# Side-chain recognition between a minibinder and a YHS domain-containing protein

The starting design was a helical minibinder of 92 residues that sat with its second helix against a YHS domain-containing protein from Pseudomonadota. Every structure and every effect on binding described here was computed, not measured.

Target sequence: MKSKFLTSLTVAVSLAAAGTGLISTAAMAVVPDSPSAVNTDVQGLALHGYDAVAYFTDGKPTKGNAKFKATYEGATYYFASEENQRKFNANPAAYAPQFGGFCAMGVALEKKLDGDPNVWKIVDGKLYLNVNQDVAVAWNRDIPGNLDRAEENWPAIKDATPESLN

Starting binder sequence: SVSKKEIEEIVKAFKNAVKNHGKQGPSELIGVIFILAKFYLPKELIENNPEAVEKFLKDVEEFFEKVKKDGATKENIEKFDEKLEEFEKAVQ

A model of the two together, with the target as the first chain:
């Protein structure tokens, strides 16, 4: 199974010497009490416990607190304040990280990788994470193109386990 | 042409991914190395070093197979670090 993926990598990079690389697909299922479409720890905590609202209000990663939490799409989110909790509850879709908080560049390549809460970017009012800064460099080189690929891929991989994709 | 410093930065990105692999486990390591191999190599580096790049990509594939089979063991990591050094030397 995984050898076809590796063979595709070799062919794609060889062809990239003549042009740009190519991207392909796979998927996962959501259990009602287990957020498969949201990147969480084993306890169901999203975003490594960082406050999703604070990225928009404060422009920086801010750790949340278990005293201020919400449930959205089957995952638990922490906030640094009751006010941020209220803002999230009023419109969770406005603040929740895109692609379930998985690495956005990963989704563009049909992968589910962790999103580092310290490696982030807001694009057109939406929060995106990447797995590390080097991968974020790749994301930033062509955000419109990477977004198009990620948006195209996400429905098919949304419910897939990271292991089945990686 | 791609400078020696640029080549060192490229190899450093792969070395950093291998060094930090323990945060999320073997499937994250595979995913990060895949992204770097696909998008981090400059087109000029590939065009000027097609044989070295082809060998490096085969080494990446072998590394993925070892990690999937045995995990990100010290031995597998050290062997891949050797391949990174070979690649760096070959393209400089």
């Amino acid at each position: 199974m995984k050898s076809k993926f590796l063979t595709s990598l070799t062919v794609a990079v060889s062809l990239a010497a003549a042009g740009t690389g190519l991207i392909s697909t796979a998927a996962m299922a959501v259990v009602p009490d287990s957020p498969s479409a949201v990147n969480t720890d084993v306890q169901g905590l999203a975003l490594h416990g960082y406050d999703a609202v604070a990225y928009f209000t404060d422009g920086k990663p801010t750790k949340g607190n278990a005293k201020f939490k919400a449930t959205y799409e089957g995952a638990t989110y922490y906030f640094a304040s009751e006010e941020n909790q209220r803002k999230f509850n009023a419109n969770p879709a406005a603040y929740a990280p895109q692609f379930g908080g998985f690495c956005a560049m990963g989704v563009a390549l049909e992968k589910k990788l962790d999103g580092d809460p310290n490696v982030w970017k807001i694009v057109d009012g939406k929060l995106y994470l990447n797995v590390n800064q080097d991968v974020a460099v790749a994301w930033n080189r062509d955000i419109p193109g990477n977004l198009d690929r990620a948006e195209e891929n996400w429905p098919a991989i949304k419910d897939a386990t990271p292991e089945s994709l990686n | 042409s791609v400078s020696k410093k640029e080549i060192e930065e490229i190899v450093k990105a792969f070395k950093n991914a291998v060094k930090n692999h323990g945060k999320q486990g073997p499937s994250e390591l595979i995913g990060v190395i895949f992204i770097l191999a696909k998008f981090y190599l400059p087109k000029e580096l590939i065009e000027n070093n097609p044989e070295a790049v082809e060998k490096f990509l085969k080494d990446v594939e072998e590394f993925f197979e070892k990690v999937k089979k045995d995990g990100a063991t010290k031995e597998n990591i050290e062997k891949f670090d050797e391949k990174l050094e070979e690649f760096e030397k070959a393209v400089q």

At the center of the interface, binder I35 lay against target M105, L109 and V135, and binder V32 met target V131. On either side of I35, F34 leaned on target L109 and K111, while F39 covered target M105 and L109 and made a backbone hydrogen bond to target R141. Binder A13, L36 and Y40 gathered around target D134, with Y40 hydrogen bonding to it and also touching target V137. Toward the edge, binder S27 rested on target N166, and binder E28 sat near the similarly charged target D114.

## The edge near the target's C-terminus

With S27K, predicted binding was weaker than for the starting design. The serine had rested against target N166, whereas the longer lysine only grazed target E163. The binder shifted, and its Y40 gave up both packing and hydrogen bonding with target D134 while gaining contact with target R141. The cost may therefore have arisen partly far from the mutation.

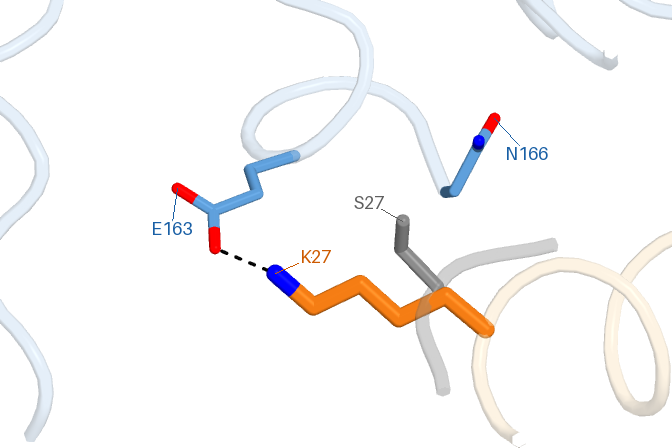
S27K near target E163 and N166, with the old side chain in gray, the new one in orange and target residues in blue. Only one of the repeated predictions is pictured each time, with dashes for its possible hydrogen bonds; the discussion ignores those that don't recur across predictions.

## The center of helix 2

The pair I35D and F64K came out far behind the starting design in the prediction. Binder I35 had occupied a nonpolar patch, while F64, in helix 4, had no lasting contact with the target. With both replaced by charged residues, the binder could not be placed reliably. This variant alone could not apportion the loss.

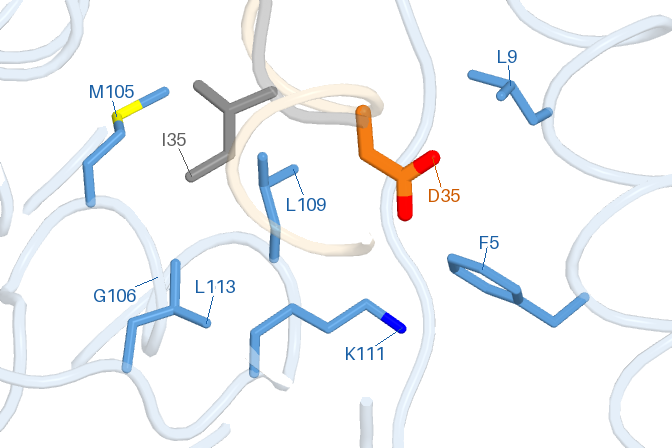
I35D, with the variant overlaid on the earlier pose, beside target F5, L9, M105, G106, L109, K111 and L113.

V32Y made a far poorer predicted binder. The compact valine had fitted against target V131, but the tyrosine variant found no dependable binding position. A large aromatic ring may have needed more room than this site offered.

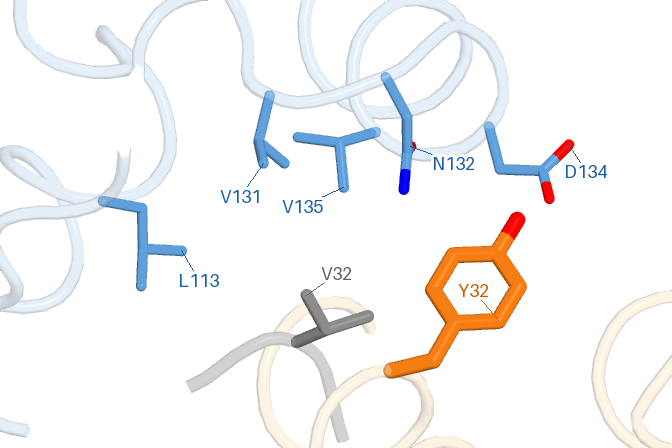
V32Y among target L113, V131, N132, D134 and V135.

Predicted binding was also much weaker with V32F. Again, an arrangement with valine against target V131 gave way to an uncertain one. Since phenylalanine lacks tyrosine's hydroxyl, bulk or shape seems a likelier shared cause than polarity.

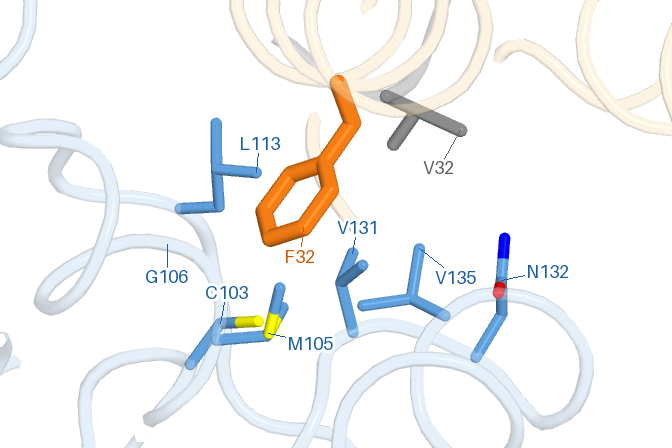
V32F, overlaid on the earlier pose, with target C103, M105, G106, L113, V131, N132 and V135.

On its own, I35D came out far behind in the prediction, leaving the starting design as the running best. Isoleucine had nestled against target M105, L109 and V135, and no reliable complex emerged with aspartate. Burying a carboxylate there would probably strip away its water without supplying a polar partner. This mutation was thus enough for a large loss without F64K.

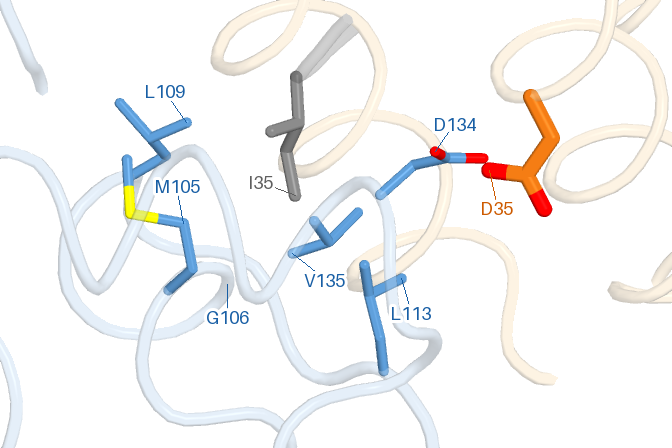
I35D, overlaid on the earlier pose, with target M105, G106, L109, L113, D134 and V135.

## The charged flanks and the residues behind them

F39E gave a far better predicted binder and became the running best. Glutamate kept the phenylalanine's contacts with target M105 and L109 and the backbone hydrogen bond to target R141, and added a salt bridge to target R149. As the binder moved, its H21 gained a hydrogen bond to target N132, while its S27 and E28 stopped packing against target N166 and V131, respectively.

Glutamate plausibly suited this site because its methylene groups could cover nonpolar surface while its tip reached the arginine. Removing the ring or settling into a new pose could also have accounted for the gain.

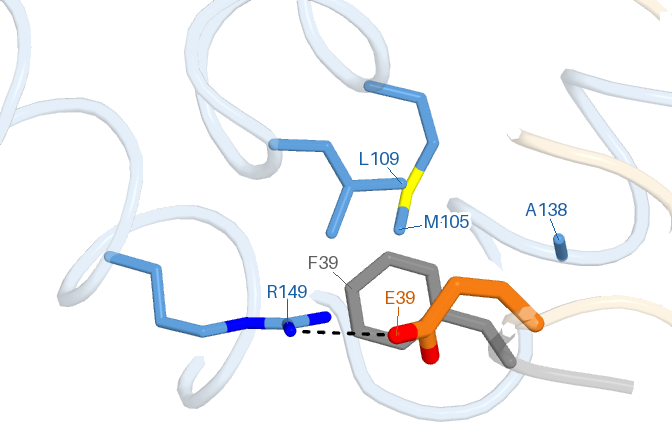
F39E beside target M105, L109, A138 and R149.

Adding E28D and I30V to that design weakened predicted binding. Binder E28 had been close to target D114, whereas the shorter aspartate kept the negative charge and had no stable partner. Position 30 made no consistent contact before or after. The pose changed and binder H21 lost its hydrogen bond to target N132, a possible cost that could not be assigned to either mutation.

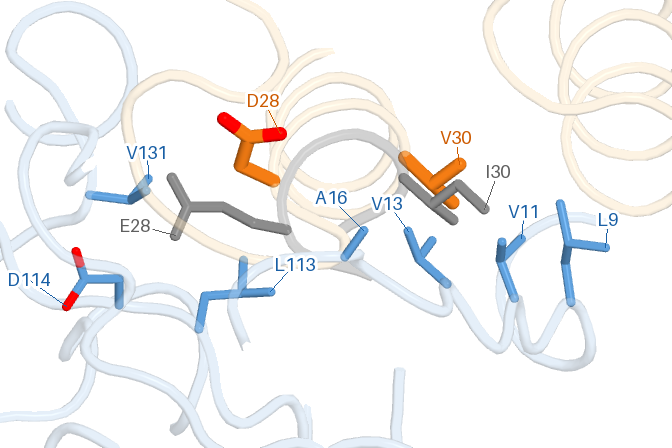
E28D and I30V with target L9, V11, V13, A16, L113, D114 and V131.

F64L left predicted binding essentially unchanged and was not kept. Neither side chain at this helix 4 position engaged the target steadily. In a shifted pose, binder E28 regained contact with target V131 and binder H21 lost its hydrogen bond to target N132, which suggests that this bond was not decisive by itself.

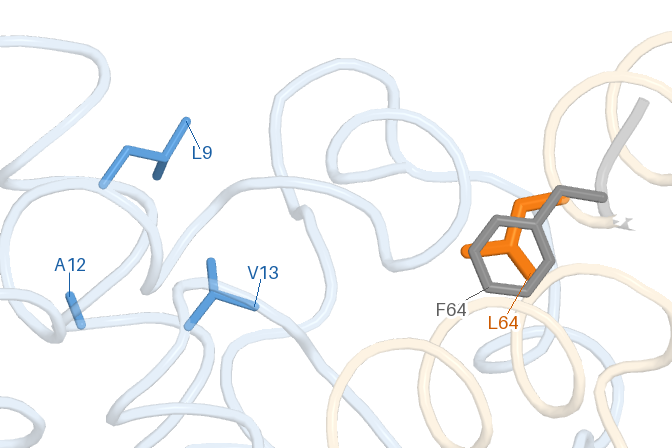
F64L with target L9, A12 and V13.

F34D came out ahead in the prediction and joined F39E in the running best. Phenylalanine had lain against target L109 and K111. Aspartate let go of the leucine but stayed against the lysine and formed a salt bridge with it, and binder I35 also reached that lysine as the pose adjusted. The contrast with I35D is instructive: on adjacent binder positions, the same acid apparently suited a site facing a positive charge and conflicted with one facing mostly nonpolar side chains.

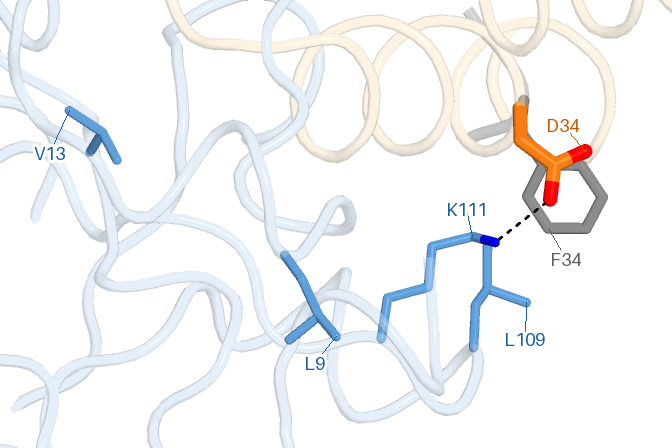
F34D with target L9, V13, L109 and K111.

I30V alone finished level with the new running best in the prediction and was left out. Isoleucine had made no regular target contact, and valine merely brushed target N166. Trimming a carbon from so peripheral a residue seemed to matter little.

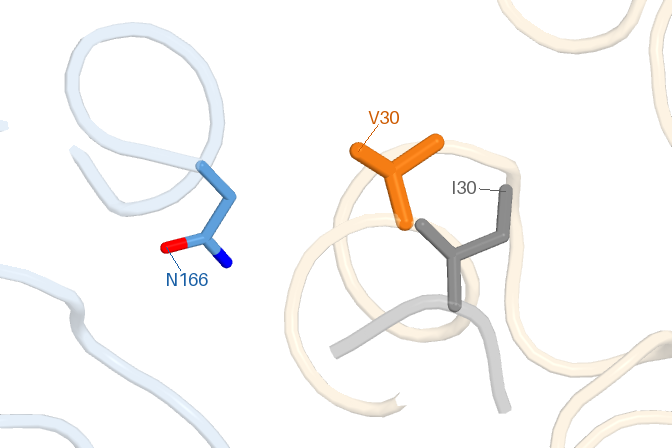
I30V near target N166.

Together, E28Q and F64M strengthened predicted binding, and both were carried forward. Glutamate at binder position 28 had placed a negative charge near target D114. In the shifted complex, glutamine lay against target L113 and D114 and hydrogen bonded to the backbone of the latter. A neutral amide removes the repulsion and can donate a hydrogen bond, which offers a reasonable explanation. Position 64 still had no stable target contact, but the two mutations were not separated, so the gain belongs to the pair.

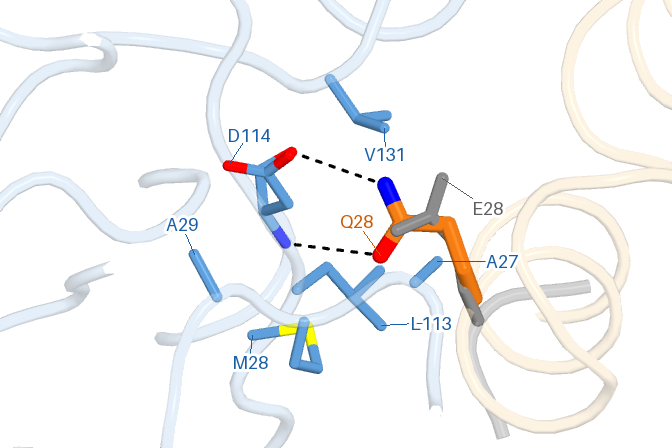
E28Q with target A27, M28, A29, L113, D114 and V131.

## The alanines of helices 1 and 2

A37G was neither a better nor a poorer predicted binder, and the running best kept its alanine. Neither residue held a contact with the target. Glycine generally favors a helix less than alanine does, but no penalty was evident at this point in helix 2.

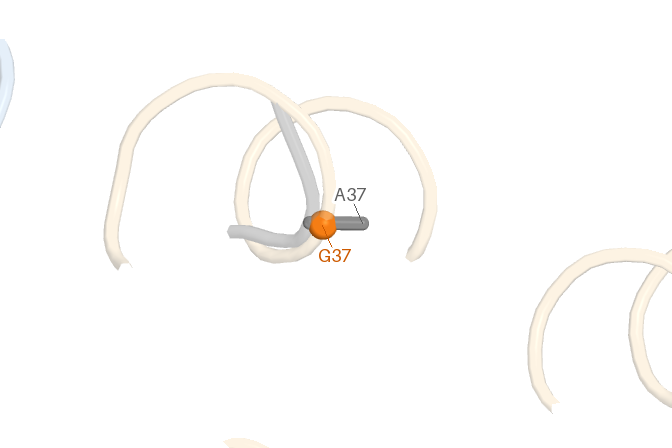
A37G, with no target residue near enough to be drawn.

With A13H, predicted binding was far weaker. The alanine in helix 1 had touched target D134, and histidine preserved that contact while adding a hydrogen bond to the same residue. These contacts do not explain the loss. The larger ring may have been hard to accommodate where binder L36 and Y40 also approached the aspartate.

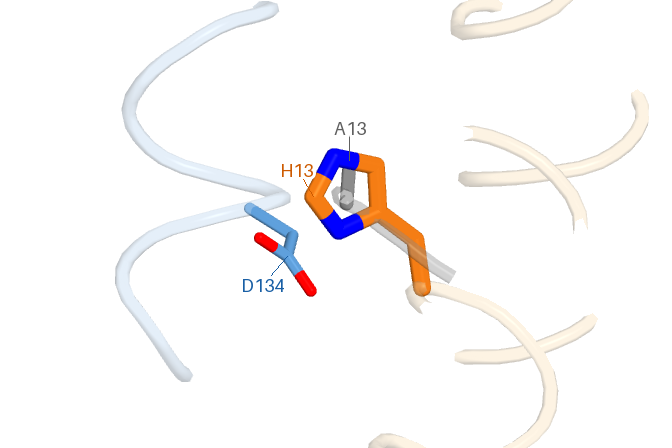
A13H beside target D134.

## Around target M105 and L109

E39L came out about even with the running best in the prediction, so glutamate stayed. Leucine retained contact with target M105 and L109 and added target A138, but lost the salt bridge to target R149 and the backbone hydrogen bond to target R141.

The binder also shifted. Its N16 and the backbone of its S27 formed hydrogen bonds to target D134 and N166, respectively, and its I35 exchanged target M105 for L113. Binder L36 came away from target D134, and binder Y40 from target V137. The salt bridge was evidently dispensable in this setting, so the earlier gain from F39E may have owed much to replacing the aromatic ring.

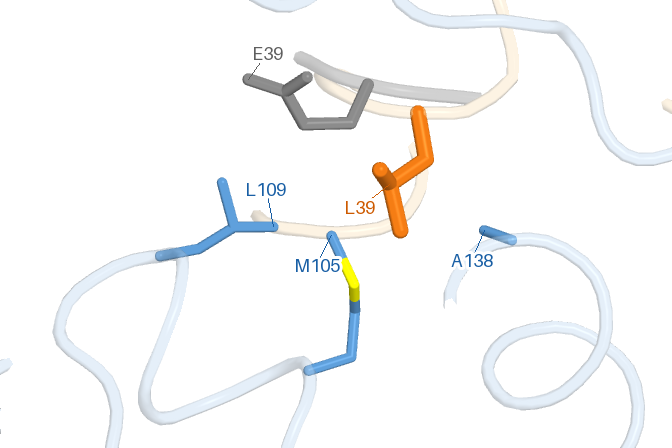
E39L, with the old binder overlaid on the new pose, beside target M105, L109 and A138.

I35Q produced a much poorer predicted binder. Isoleucine had by now been touching target M105, L109, K111 and V135, and with glutamine the binder had no well-defined placement. Because a neutral amide fared badly, as the acid had, the likely problem was the loss of a fitting hydrophobic side chain and not charge alone.

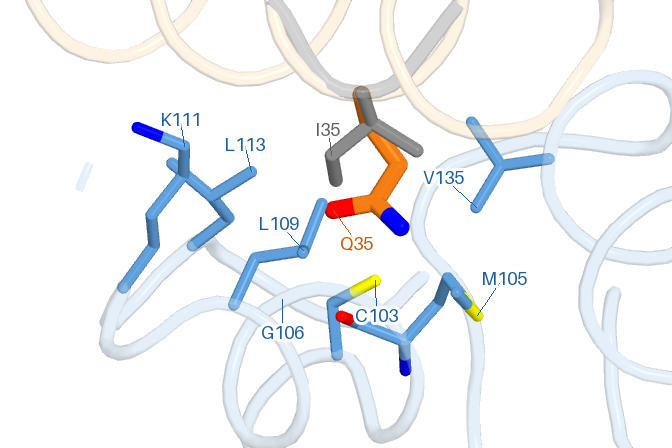
I35Q, overlaid on the earlier pose, with target C103, M105, G106, L109, K111, L113 and V135.

The combination of V32F and E39L fell behind the running best in the prediction. This time F32 had a defined position, keeping valine's contact with target V131 and extending to target N132. Binder L39 again traded the links to target R141 and R149 for contact with target A138.

In the altered pose, binder N16 hydrogen bonded to target D134, and binder S27 engaged target E163 and N166. However, binder H21 lost its hydrogen bond to target N132, and binder Q28 and I35 lost packing against target D114 and M105, respectively. Since E39L alone had been neutral, the ring at position 32 was the probable burden.

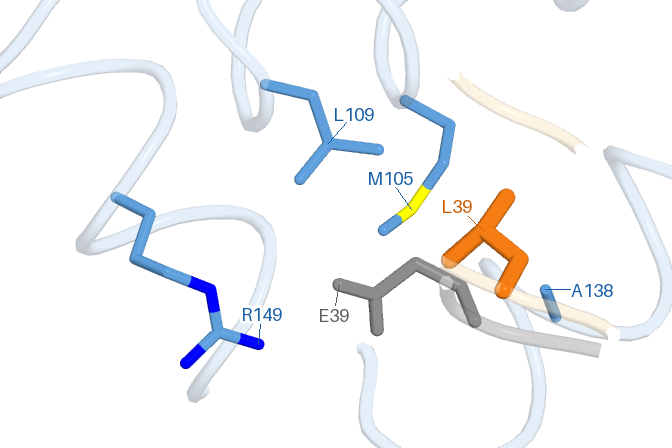
E39L in the double variant, with target M105, L109, A138 and R149.

## The start of helix 2 and the preceding loop

S27L made no appreciable difference to predicted binding and was not retained. Serine had only skimmed target L113, E163 and N166, whereas leucine settled against target P32, P162, E163 and N166. The added packing may have brought little because this edge of the site is partly polar.

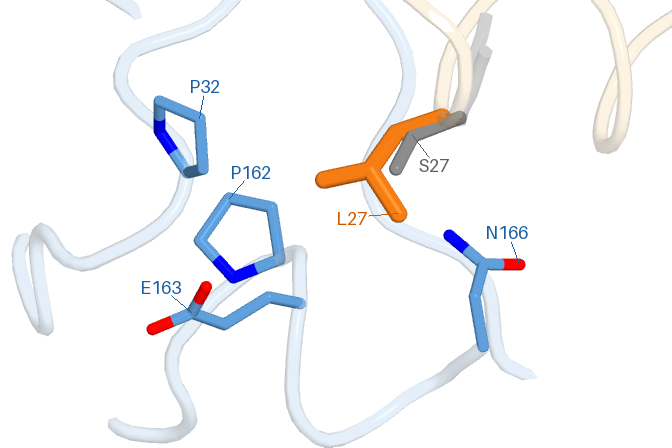
S27L with target P32, P162, E163 and N166.

Q24I with Q28N gave a poorer predicted binder, and the running best stood. Loop position 24 had no persistent target contact in either form. Asparagine at 28 kept the hydrogen bond to the backbone of target D114 but lacked glutamine's packing against target L113 and D114. Binder N16 gained a hydrogen bond to target D134, while binder H21 lost its bond to target N132. The shorter reach of asparagine could explain the result, although a contribution from Q24I could not be excluded.

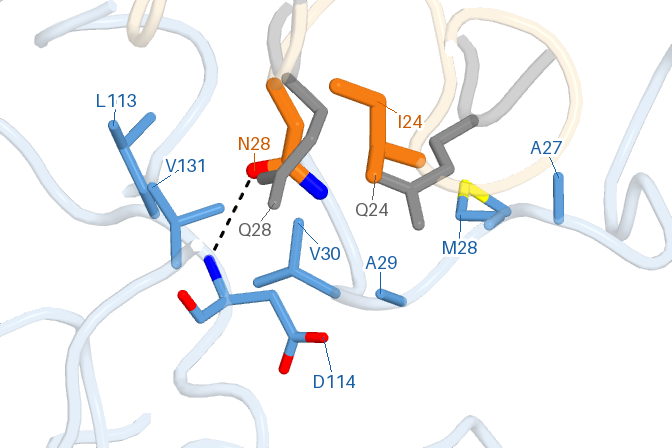
Q28N and Q24I with target A27, M28, A29, V30, L113, D114 and V131.

## The interface as a whole

The best design overall carried E28Q, F34D, F39E and F64M. It came out far ahead of the starting design in the prediction, and its interface was modelled with confidence.

Final binder sequence: SVSKKEIEEIVKAFKNAVKNHGKQGPSQLIGVIDILAKEYLPKELIENNPEAVEKFLKDVEEFMEKVKKDGATKENIEKFDEKLEEFEKAVQ

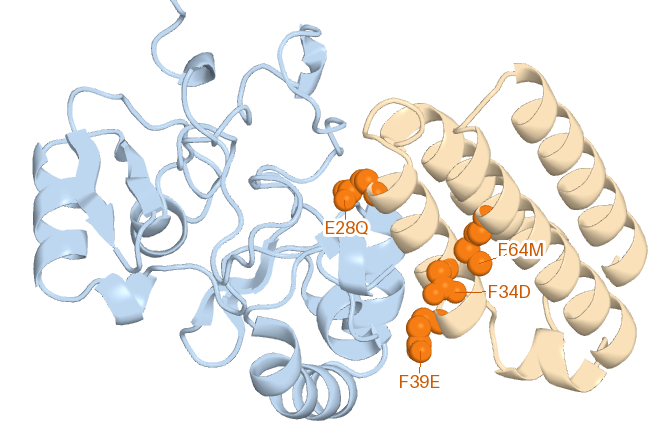
The final complex, with the target in pale blue, the binder in pale orange and the side chains that differ from the start as orange spheres.

For this target, the predictions favored a helix with an aliphatic center and polar flanks. The center called for isoleucine at binder position 35, against target M105, L109 and V135, and a compact valine at 32, against target V131. On the flanks, they favored an acid at 34 to pair with target K111, and glutamate at 39, where leucine did about as well. Glutamine at 28, introduced together with methionine at 64, offered a neutral side chain long enough both to pack and to hydrogen bond at target D114. A small alanine at 13, alongside binder L36 and Y40, suited the surroundings of target D134.

The same predictions argued against aspartate or glutamine at binder position 35, aromatic rings at 32, phenylalanine at 34 or 39, histidine at 13, lysine at 27 and, less certainly, an acid or a shorter side chain at 28. An extra hydrogen bond or more packing at the edge did not by itself make predicted binding stronger.